An aspartate in a loop just beyond a strand of the target meets both chains of the starting antibody. The target is a DUF5675 domain-containing protein from Planctomycetota, and the binder is an Fv. All structures are modelled, and every verdict on binding is a prediction drawn from them, not a measurement.

Target sequence: MAAVTKNYRVDGRDDYTLTYQKKWNGTYEIHCSRHPHNPQSRSMNDCHLGSDGKVCVASGKEPRSLDKAKAIGMAFAEGYSHYVRTGIFPNGAKRVNV

Starting design: VH: QVQLVQSGAEVKKPGSSVKVSCKASGGTSLSSRFSWVRQAPGQGLEWMGWIIRVIDQANYAQKFQGRVIITADESSNTAYMELNSLKSEDTAVYYCAKTTGLIEDLDTGTKYTYSTIWGQGTMVTVSS VL: DIVLTQTPLSLPVSLGDQASISCRSSQSLDYNDGYTYLHWYLQKPGQSPKLLIYKVSNRASGVPDRFSGSGSGTDFTLKISRVEAEDLGVYFCSQEFGLPPITFGAGTKLELK

This is the structural model for those sequences.
Amino acid sequence: MAAVTKNYRVDGRDDYTLTYQKKWNGTYEIHCSRHPHNPQSRSMNDCHLGSDGKVCVASGKEPRSLDKAKAIGMAFAEGYSHYVRTGIFPNGAKRVNV
Amino acid sequence: QVQLVQSGAEVKKPGSSVKVSCKASGGTSLSSRFSWVRQAPGQGLEWMGWIIRVIDQANYAQKFQGRVIITADESSNTAYMELNSLKSEDTAVYYCAKTTGLIEDLDTGTKYTYSTIWGQGTMVTVSS
Amino acid sequence: DIVLTQTPLSLPVSLGDQASISCRSSQSLDYNDGYTYLHWYLQKPGQSPKLLIYKVSNRASGVPDRFSGSGSGTDFTLKISRVEAEDLGVYFCSQEFGLPPITFGAGTKLELK
């Protein structure tokens, strides 16, 4: 049981390739190998994507099923598409009041 | 079909707190953005805040900053809204809403339209 | 915060009439990503709101084609080509201009004359 790779298009314009890799401890990692260009901060805290292409998931919240991993991956893709254009990840990385 | 079922109506005294739950059931969600919106009797809709559970981060309207806490429990698929220091003007119906964006699975051709699904509402009455 | 002003606040109609509801934003809702984050909801008495139109002109699933949305910048319109009894209720515009806070218009009550 190695990995599952999925291809998505967000808002009819942004293409993503996400790989859901099951680990020996039963959790999934999510790796993004294709995404739109990011002209904003590449800090993991801002864009939720590590320099190695790993989608950031809160410690202790790692998915233990493929269905949950896919839900996280698709939520990441939607947020990232918004972030690369606005500098704001929809779930709370707001910069307007700084 | 995804359904959002909220906890029952509550009657509270000024100065107390309320915690409303919102349980998602049915269907597979593509994203998990939970918003809380309230509606005072005879009034319009007022956004309170949201949470995206995958990164466990909430965002609040300035009016409620410091009084509202929005959380989520992935294991029970439930979101919570807690409003503290209640006043009579907090009397309202409180709704949770789950929003998904437009995304296409290029491998299967499945398209997931933008949608927002609302819970049935929870009446909170604040009276002495 | 972005203020949304709806007109009229009450819109009396006869069944079969065309109805038109305006939503004006205190600032442009056109974003630098080429999208406009303006949505429309219908709330019937005793019910939660339901999404009708997202991003100005896109009908939500199951919404009949007699509903249409248009506009750009600060001025937006919801049109109902032929009002039916199930269309009665309060219509809200809302914006999520890519940023919190989300705000709503005060509502337009579509009601029988």

Numbering runs sequentially along each chain. H: and L: mark the antibody's heavy and light chains, and target residues have no prefix. The aspartate is D11. CDR-H3 pairs backbone to backbone with N7, R9 and D11, while CDR-H2 and the light chain reach a neighbouring helix and the loop after it. Each round edits the best design so far, called the reference.

Status of H:I103->V + H:L106->G: predicted affinity falls below the reference. H:I103 packs against Y8 and M74, and H:L106 lies along N7, Y8 and R9. The variant has no reliable pose, but both edits remove nonpolar surface, and glycine may also loosen the paired backbone.

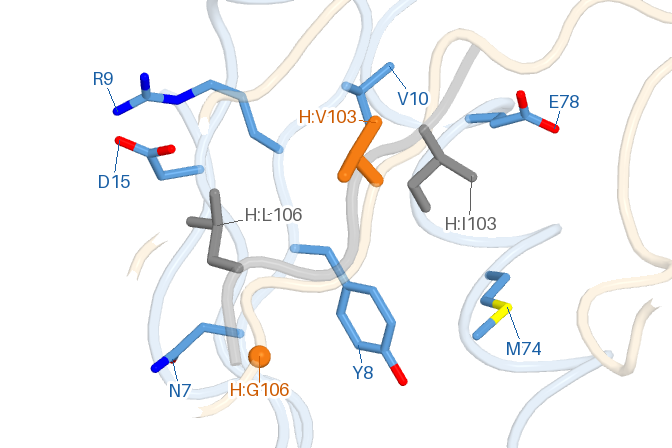
H:I103->V + H:L106->G near Y8, R9 and M74, with old side chains gray, new ones orange and target residues blue. Throughout, dashed lines are the polar contacts of just the one model drawn; the text goes by what most predictions agree on, which may be fewer bonds.

If we introduce H:I55->V + H:L106->G, we see looser predicted binding. Valine shortens a CDR-H2 side chain that touches H48 and N91, and again no dependable pose emerges. The recurring glycine is the natural suspect, though it is not tested alone.

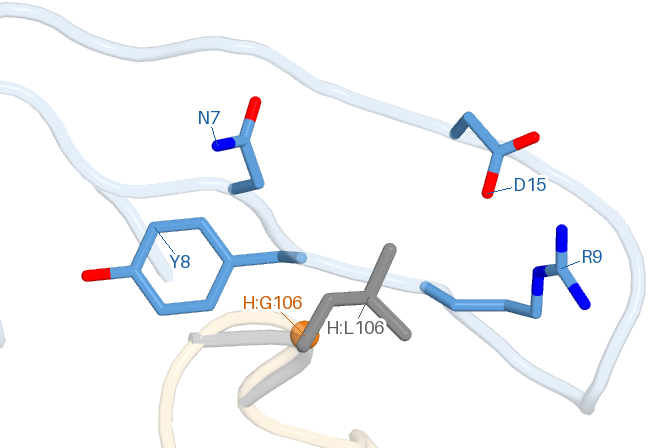
H:L106->G beside N7, Y8, R9 and D15.

Our model estimates that H:E104->D + L:Y35->N leaves binding about the same. Aspartate keeps the backbone hydrogen bond to R9, which needs no particular side chain. Asparagine gives up the tyrosine's hydrogen bond to D11 and most of its packing on D11 and R13, apparently at little cost. The starting design remains the reference.

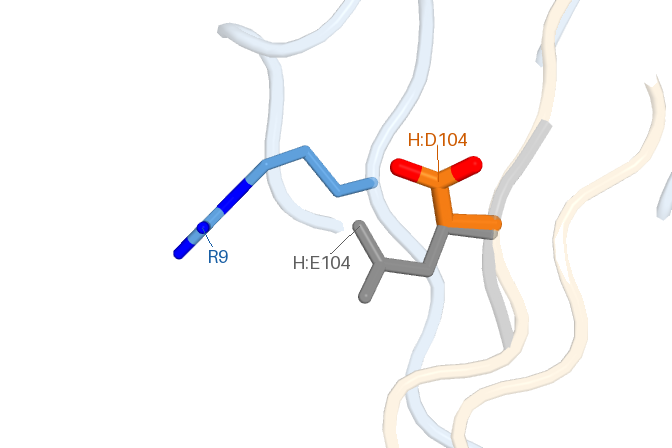
H:E104->D beside R9.

The H:L30->K + L:G98->N variant shows improved predicted binding. In CDR-H1, lysine's long aliphatic stem reaches M74, where leucine had no steady contact. In CDR-L3, asparagine packs on I88 in place of L:L99, and CDR-H2 gains contacts with A71 and I72. Broader coverage of the helix may outweigh the light-chain contacts lost at R85. Both edits enter the reference.

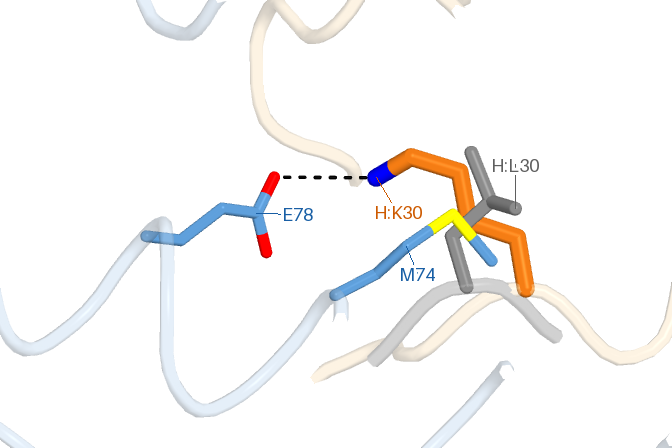
H:L30->K near M74 and E78.

Status of H:V54->I + H:D107->T: predicted affinity drops far below the reference. H:V54 rests on A71 and I72, while H:D107 forms a salt bridge with K6 and hydrogen bonds with N7. The new pose is uncertain, but isoleucine could crowd the helix, and neutral threonine cannot keep the salt bridge.

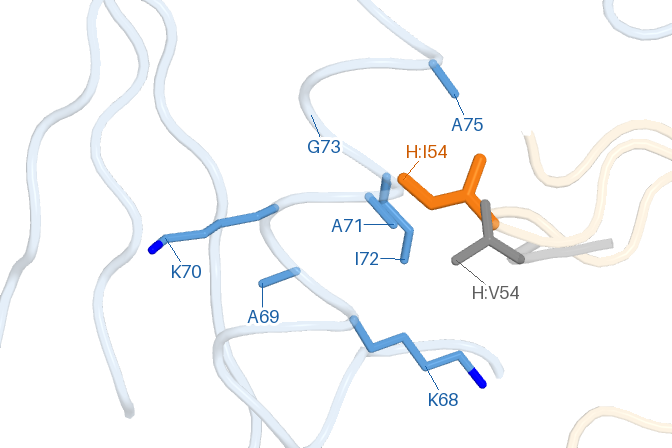
H:V54->I near A71 and I72, with the variant laid onto the earlier pose.

If we introduce H:G101->R + L:N32->R, the model predicts tighter binding. Where glycine only grazes E78, H:R101 packs against it, bonds to its backbone and forms a salt bridge with D11. H:Y112 also settles on M74. A cation suits this acidic patch, though L:R32 could contribute even without a steady contact. Both edits are kept.

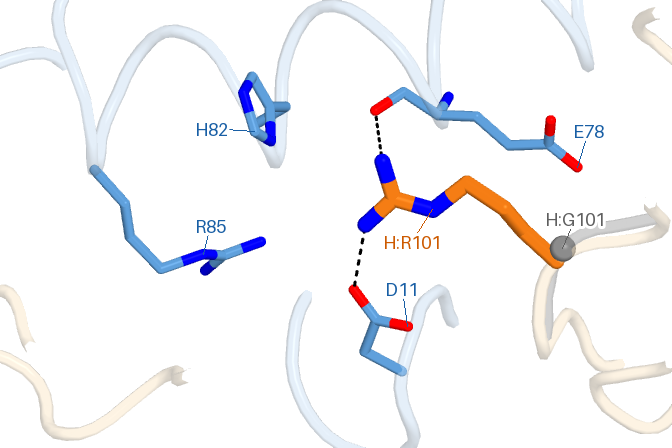
H:G101->R near D11 and E78.

Our model estimates that H:L106->Y + H:D107->E weakens binding. Tyrosine keeps leucine's packing and reaches D15 and R34, but the backbone bond to N7 disappears. Glutamate retains the charge yet loses K6 and scarcely meets N7. The larger side chains seem to disturb the fit along the strand.

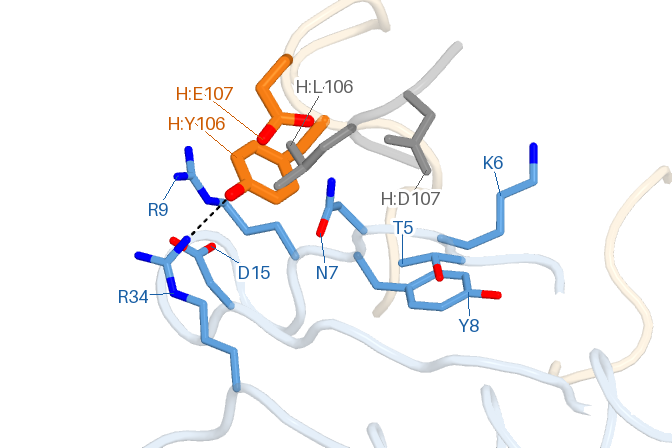
H:L106->Y + H:D107->E near K6, N7, D15 and R34.

The L:Y37->F + L:K55->S variant shows essentially unchanged predicted binding. Phenylalanine still packs on H82 and adds T86, while serine abandons the salt bridge to D11. That bridge may be dispensable with H:R101 nearby, or the effects may cancel. Neither edit is kept.

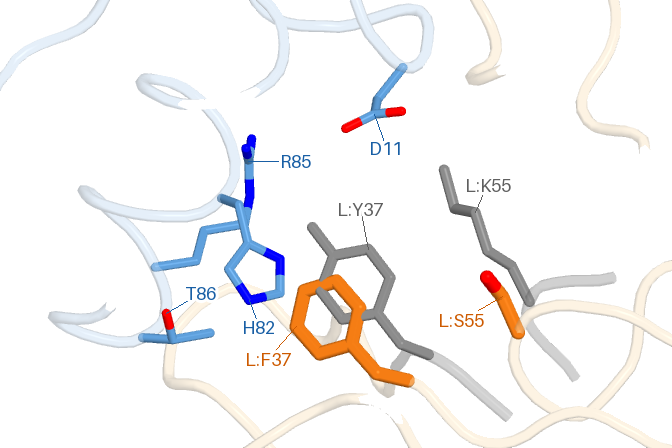
L:Y37->F + L:K55->S near D11, H82 and T86.

Status of H:L102->E + L:Y37->L: predicted affinity improves over the reference. Glutamate preserves the backbone bond and packing at D11, but brings like charges together, which does not explain a gain. Leucine largely withdraws from H82, and L:Y35 now packs there and forms a hydrogen bond. This exchange may be the benefit. The pair is carried forward.

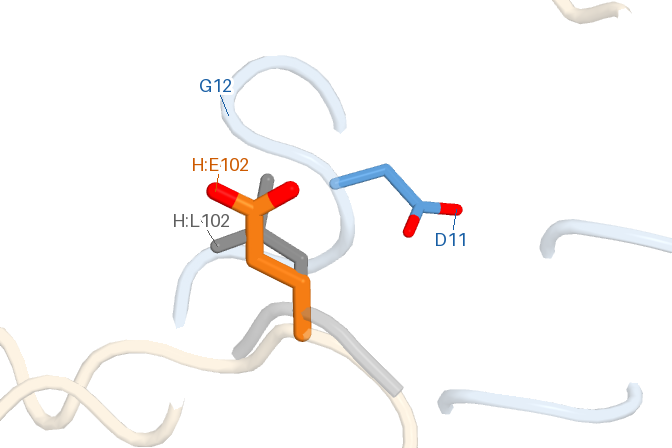
H:L102->E beside D11 and G12.

If we introduce H:S31->T + L:F97->Y, predicted binding holds steady. Threonine keeps M74 but loses serine's packing and hydrogen bond at A75. Tyrosine loses a backbone bond to H82, while H:K30 gains A71. These peripheral contacts appear negotiable, and the reference stands.

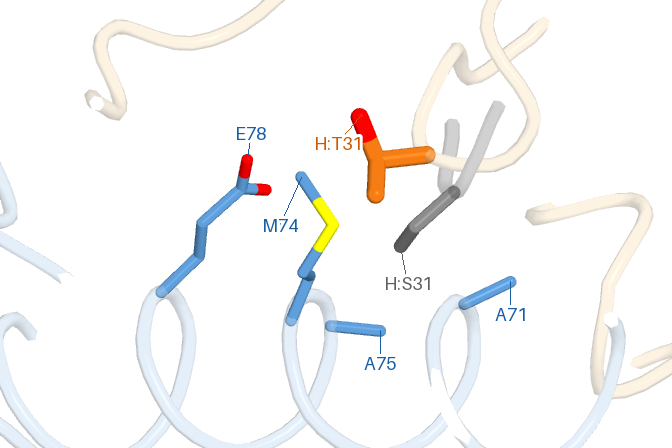
H:S31->T near M74, A75 and E78.

Our model estimates that H:L106->I + L:L99->S makes little difference to binding. Isoleucine reproduces leucine's packing and its backbone bond to N7, suggesting that a medium aliphatic side chain is what fits here. Serine sheds most of the packing on H82 and P90 without evident penalty. Neither is adopted.

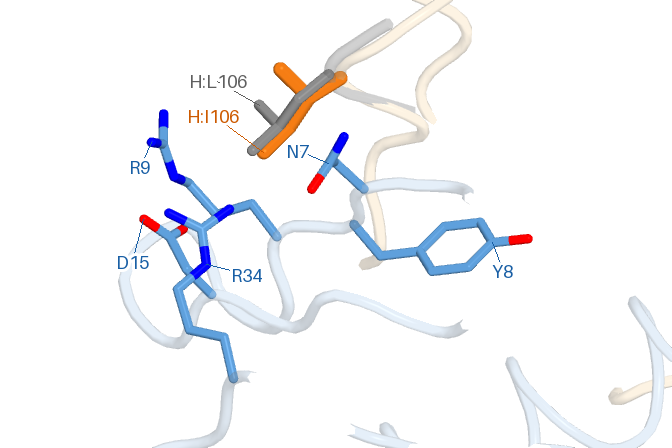
H:L106->I along N7, Y8 and R9.

The H:S29->P + H:R101->G variant shows stronger predicted binding. Glycine surrenders the salt bridge to D11 but bonds to E78 through its own backbone. Proline only brushes M74, though it may stiffen CDR-H1. Meanwhile H:Y112 regains M74 and L:R32 packs on R85. Arginine is evidently not required at H:101 in this setting, and both edits join the reference.

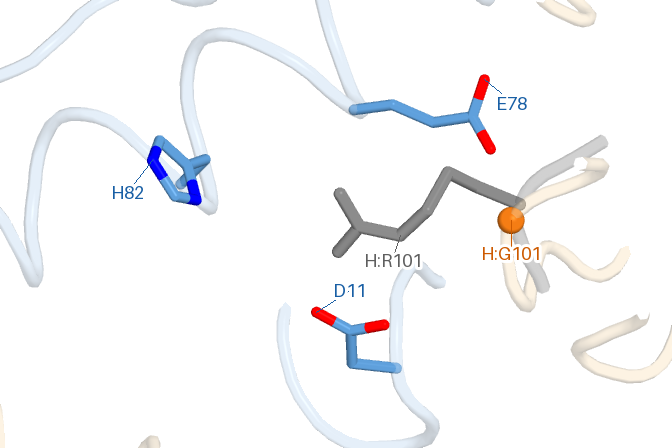
H:R101->G near D11, E78 and H82.

Status of H:N59->M + L:Y35->E: predicted affinity is greatly diminished. Methionine adds packing on P90 and N91, but glutamate loses the tyrosine's hold on H82, R85 and T86 and lies close to D11. Heavy-chain contacts with K68, M74 and A75 also vanish. Since asparagine was tolerated at L:35 earlier, charge repulsion is a plausible cause, although the ring has since taken on new contacts.

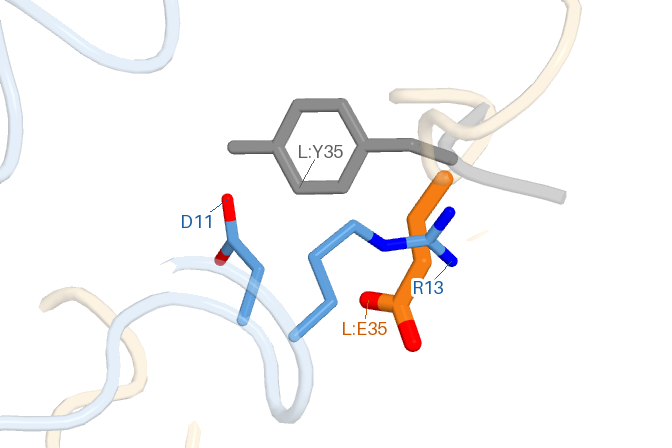
L:Y35->E near D11 and R13, with the old binder laid onto the new pose.

If we introduce H:R53->M + H:E104->W, we expect much the same binding. Neither arginine nor methionine at H:53 engages the target steadily. Tryptophan keeps the backbone bond to R9 and adds packing on it, with no net gain, so the reference stays.

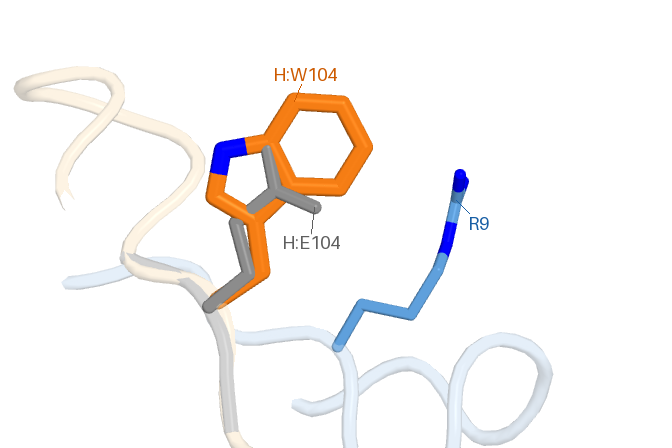
H:E104->W beside R9.

Our model estimates that H:E104->D + L:L37->V leaves binding level with the reference. The backbone bond to R9 persists, and valine, like leucine, hardly reaches H82. H:G101 loses its bond to E78 at no apparent cost.

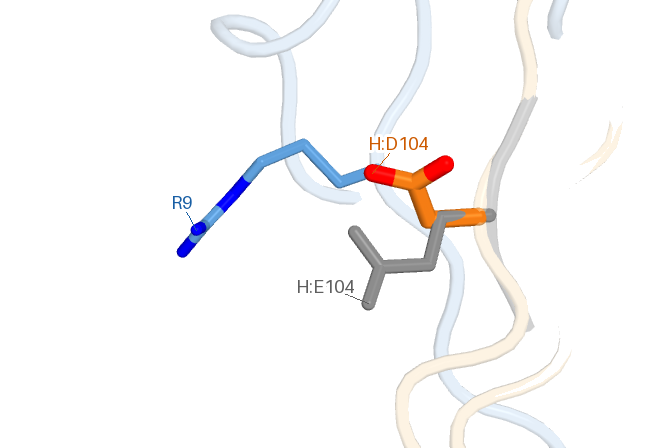
H:E104->D next to R9.

The H:E104->W + L:G34->D variant shows no clear change in predicted binding. Tryptophan again lies against R9, while L:34 makes no lasting contact as either residue. Nearby, L:D33 gains packing on R85 and L:R32 leaves P39.

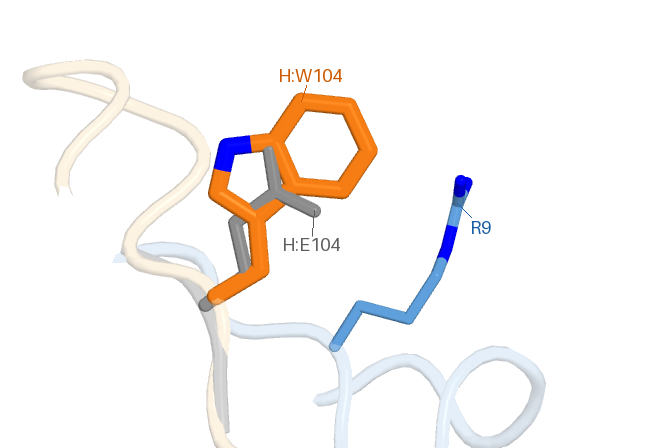
H:E104->W next to R9.

Status of H:E104->W + H:T116->V: predicted affinity is retained. Threonine and valine both stay clear of the target. An indole against arginine is often favorable, but this contact with R9 may be too exposed to matter.

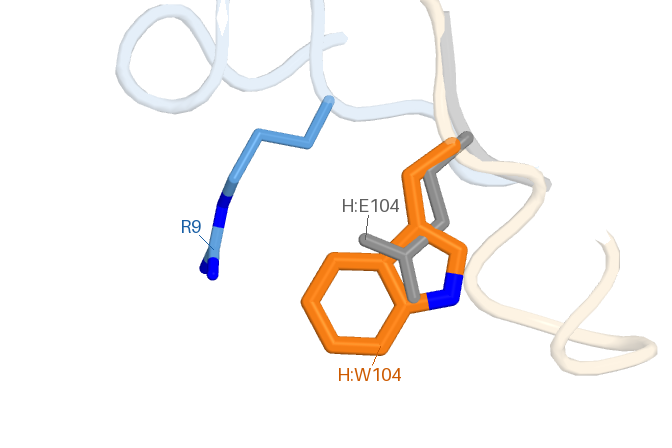
H:E104->W alongside R9.

If we introduce H:E104->W + H:T113->P, predicted binding is again steady. H:113 has no stable target contact before or after, and the backbone bond to R9 survives, suggesting that CDR-H3 accommodates the proline. The reference is unchanged.

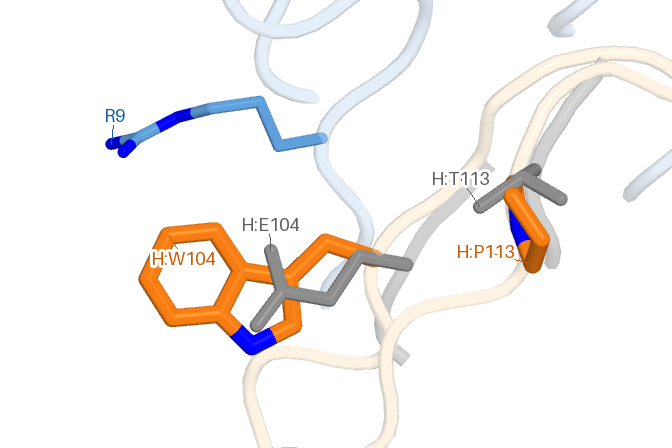
H:E104->W + H:T113->P, with R9 drawn.

The best design comes from round 12 and carries H:S29->P + H:L30->K + H:L102->E + L:N32->R + L:Y37->L + L:G98->N, with H:101 back at glycine. It is predicted to bind far better than the start, with a confidently modelled interface.

Final design: VH: QVQLVQSGAEVKKPGSSVKVSCKASGGTPKSSRFSWVRQAPGQGLEWMGWIIRVIDQANYAQKFQGRVIITADESSNTAYMELNSLKSEDTAVYYCAKTTGEIEDLDTGTKYTYSTIWGQGTMVTVSS VL: DIVLTQTPLSLPVSLGDQASISCRSSQSLDYRDGYTLLHWYLQKPGQSPKLLIYKVSNRASGVPDRFSGSGSGTDFTLKISRVEAEDLGVYFCSQEFNLPPITFGAGTKLELK

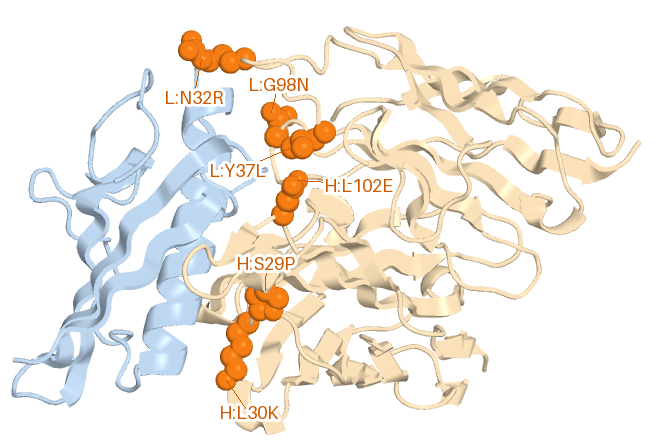
The whole final complex, with the target pale blue, the binder pale orange and side chains that differ from the start as orange spheres.

Because edits come in pairs, the preferences at single positions remain inferences. The predictions favor a CDR-H3 that pairs with the target's strand through the backbones of H:102, H:104 and H:106. H:104 accepts a short acid or a large aromatic, whereas H:106 does best with leucine or isoleucine. They also favor aspartate at H:107, facing K6 and N7, and isoleucine at H:103, against Y8, V10 and M74.

Along the helix and the following loop, the favored arrangement has valine at H:54 against A71 and I72, a small hydroxyl side chain at H:31 near M74, tyrosine at L:35 on H82, R85 and T86, and asparagine at L:98 on I88. The predictions disfavor pairs that put glycine or tyrosine at H:106, replace the aspartate at H:107, or place glutamate at L:35. Charge near D11 has to be judged by position, since the best design itself holds a glutamate there, at H:102, with its backbone bond intact.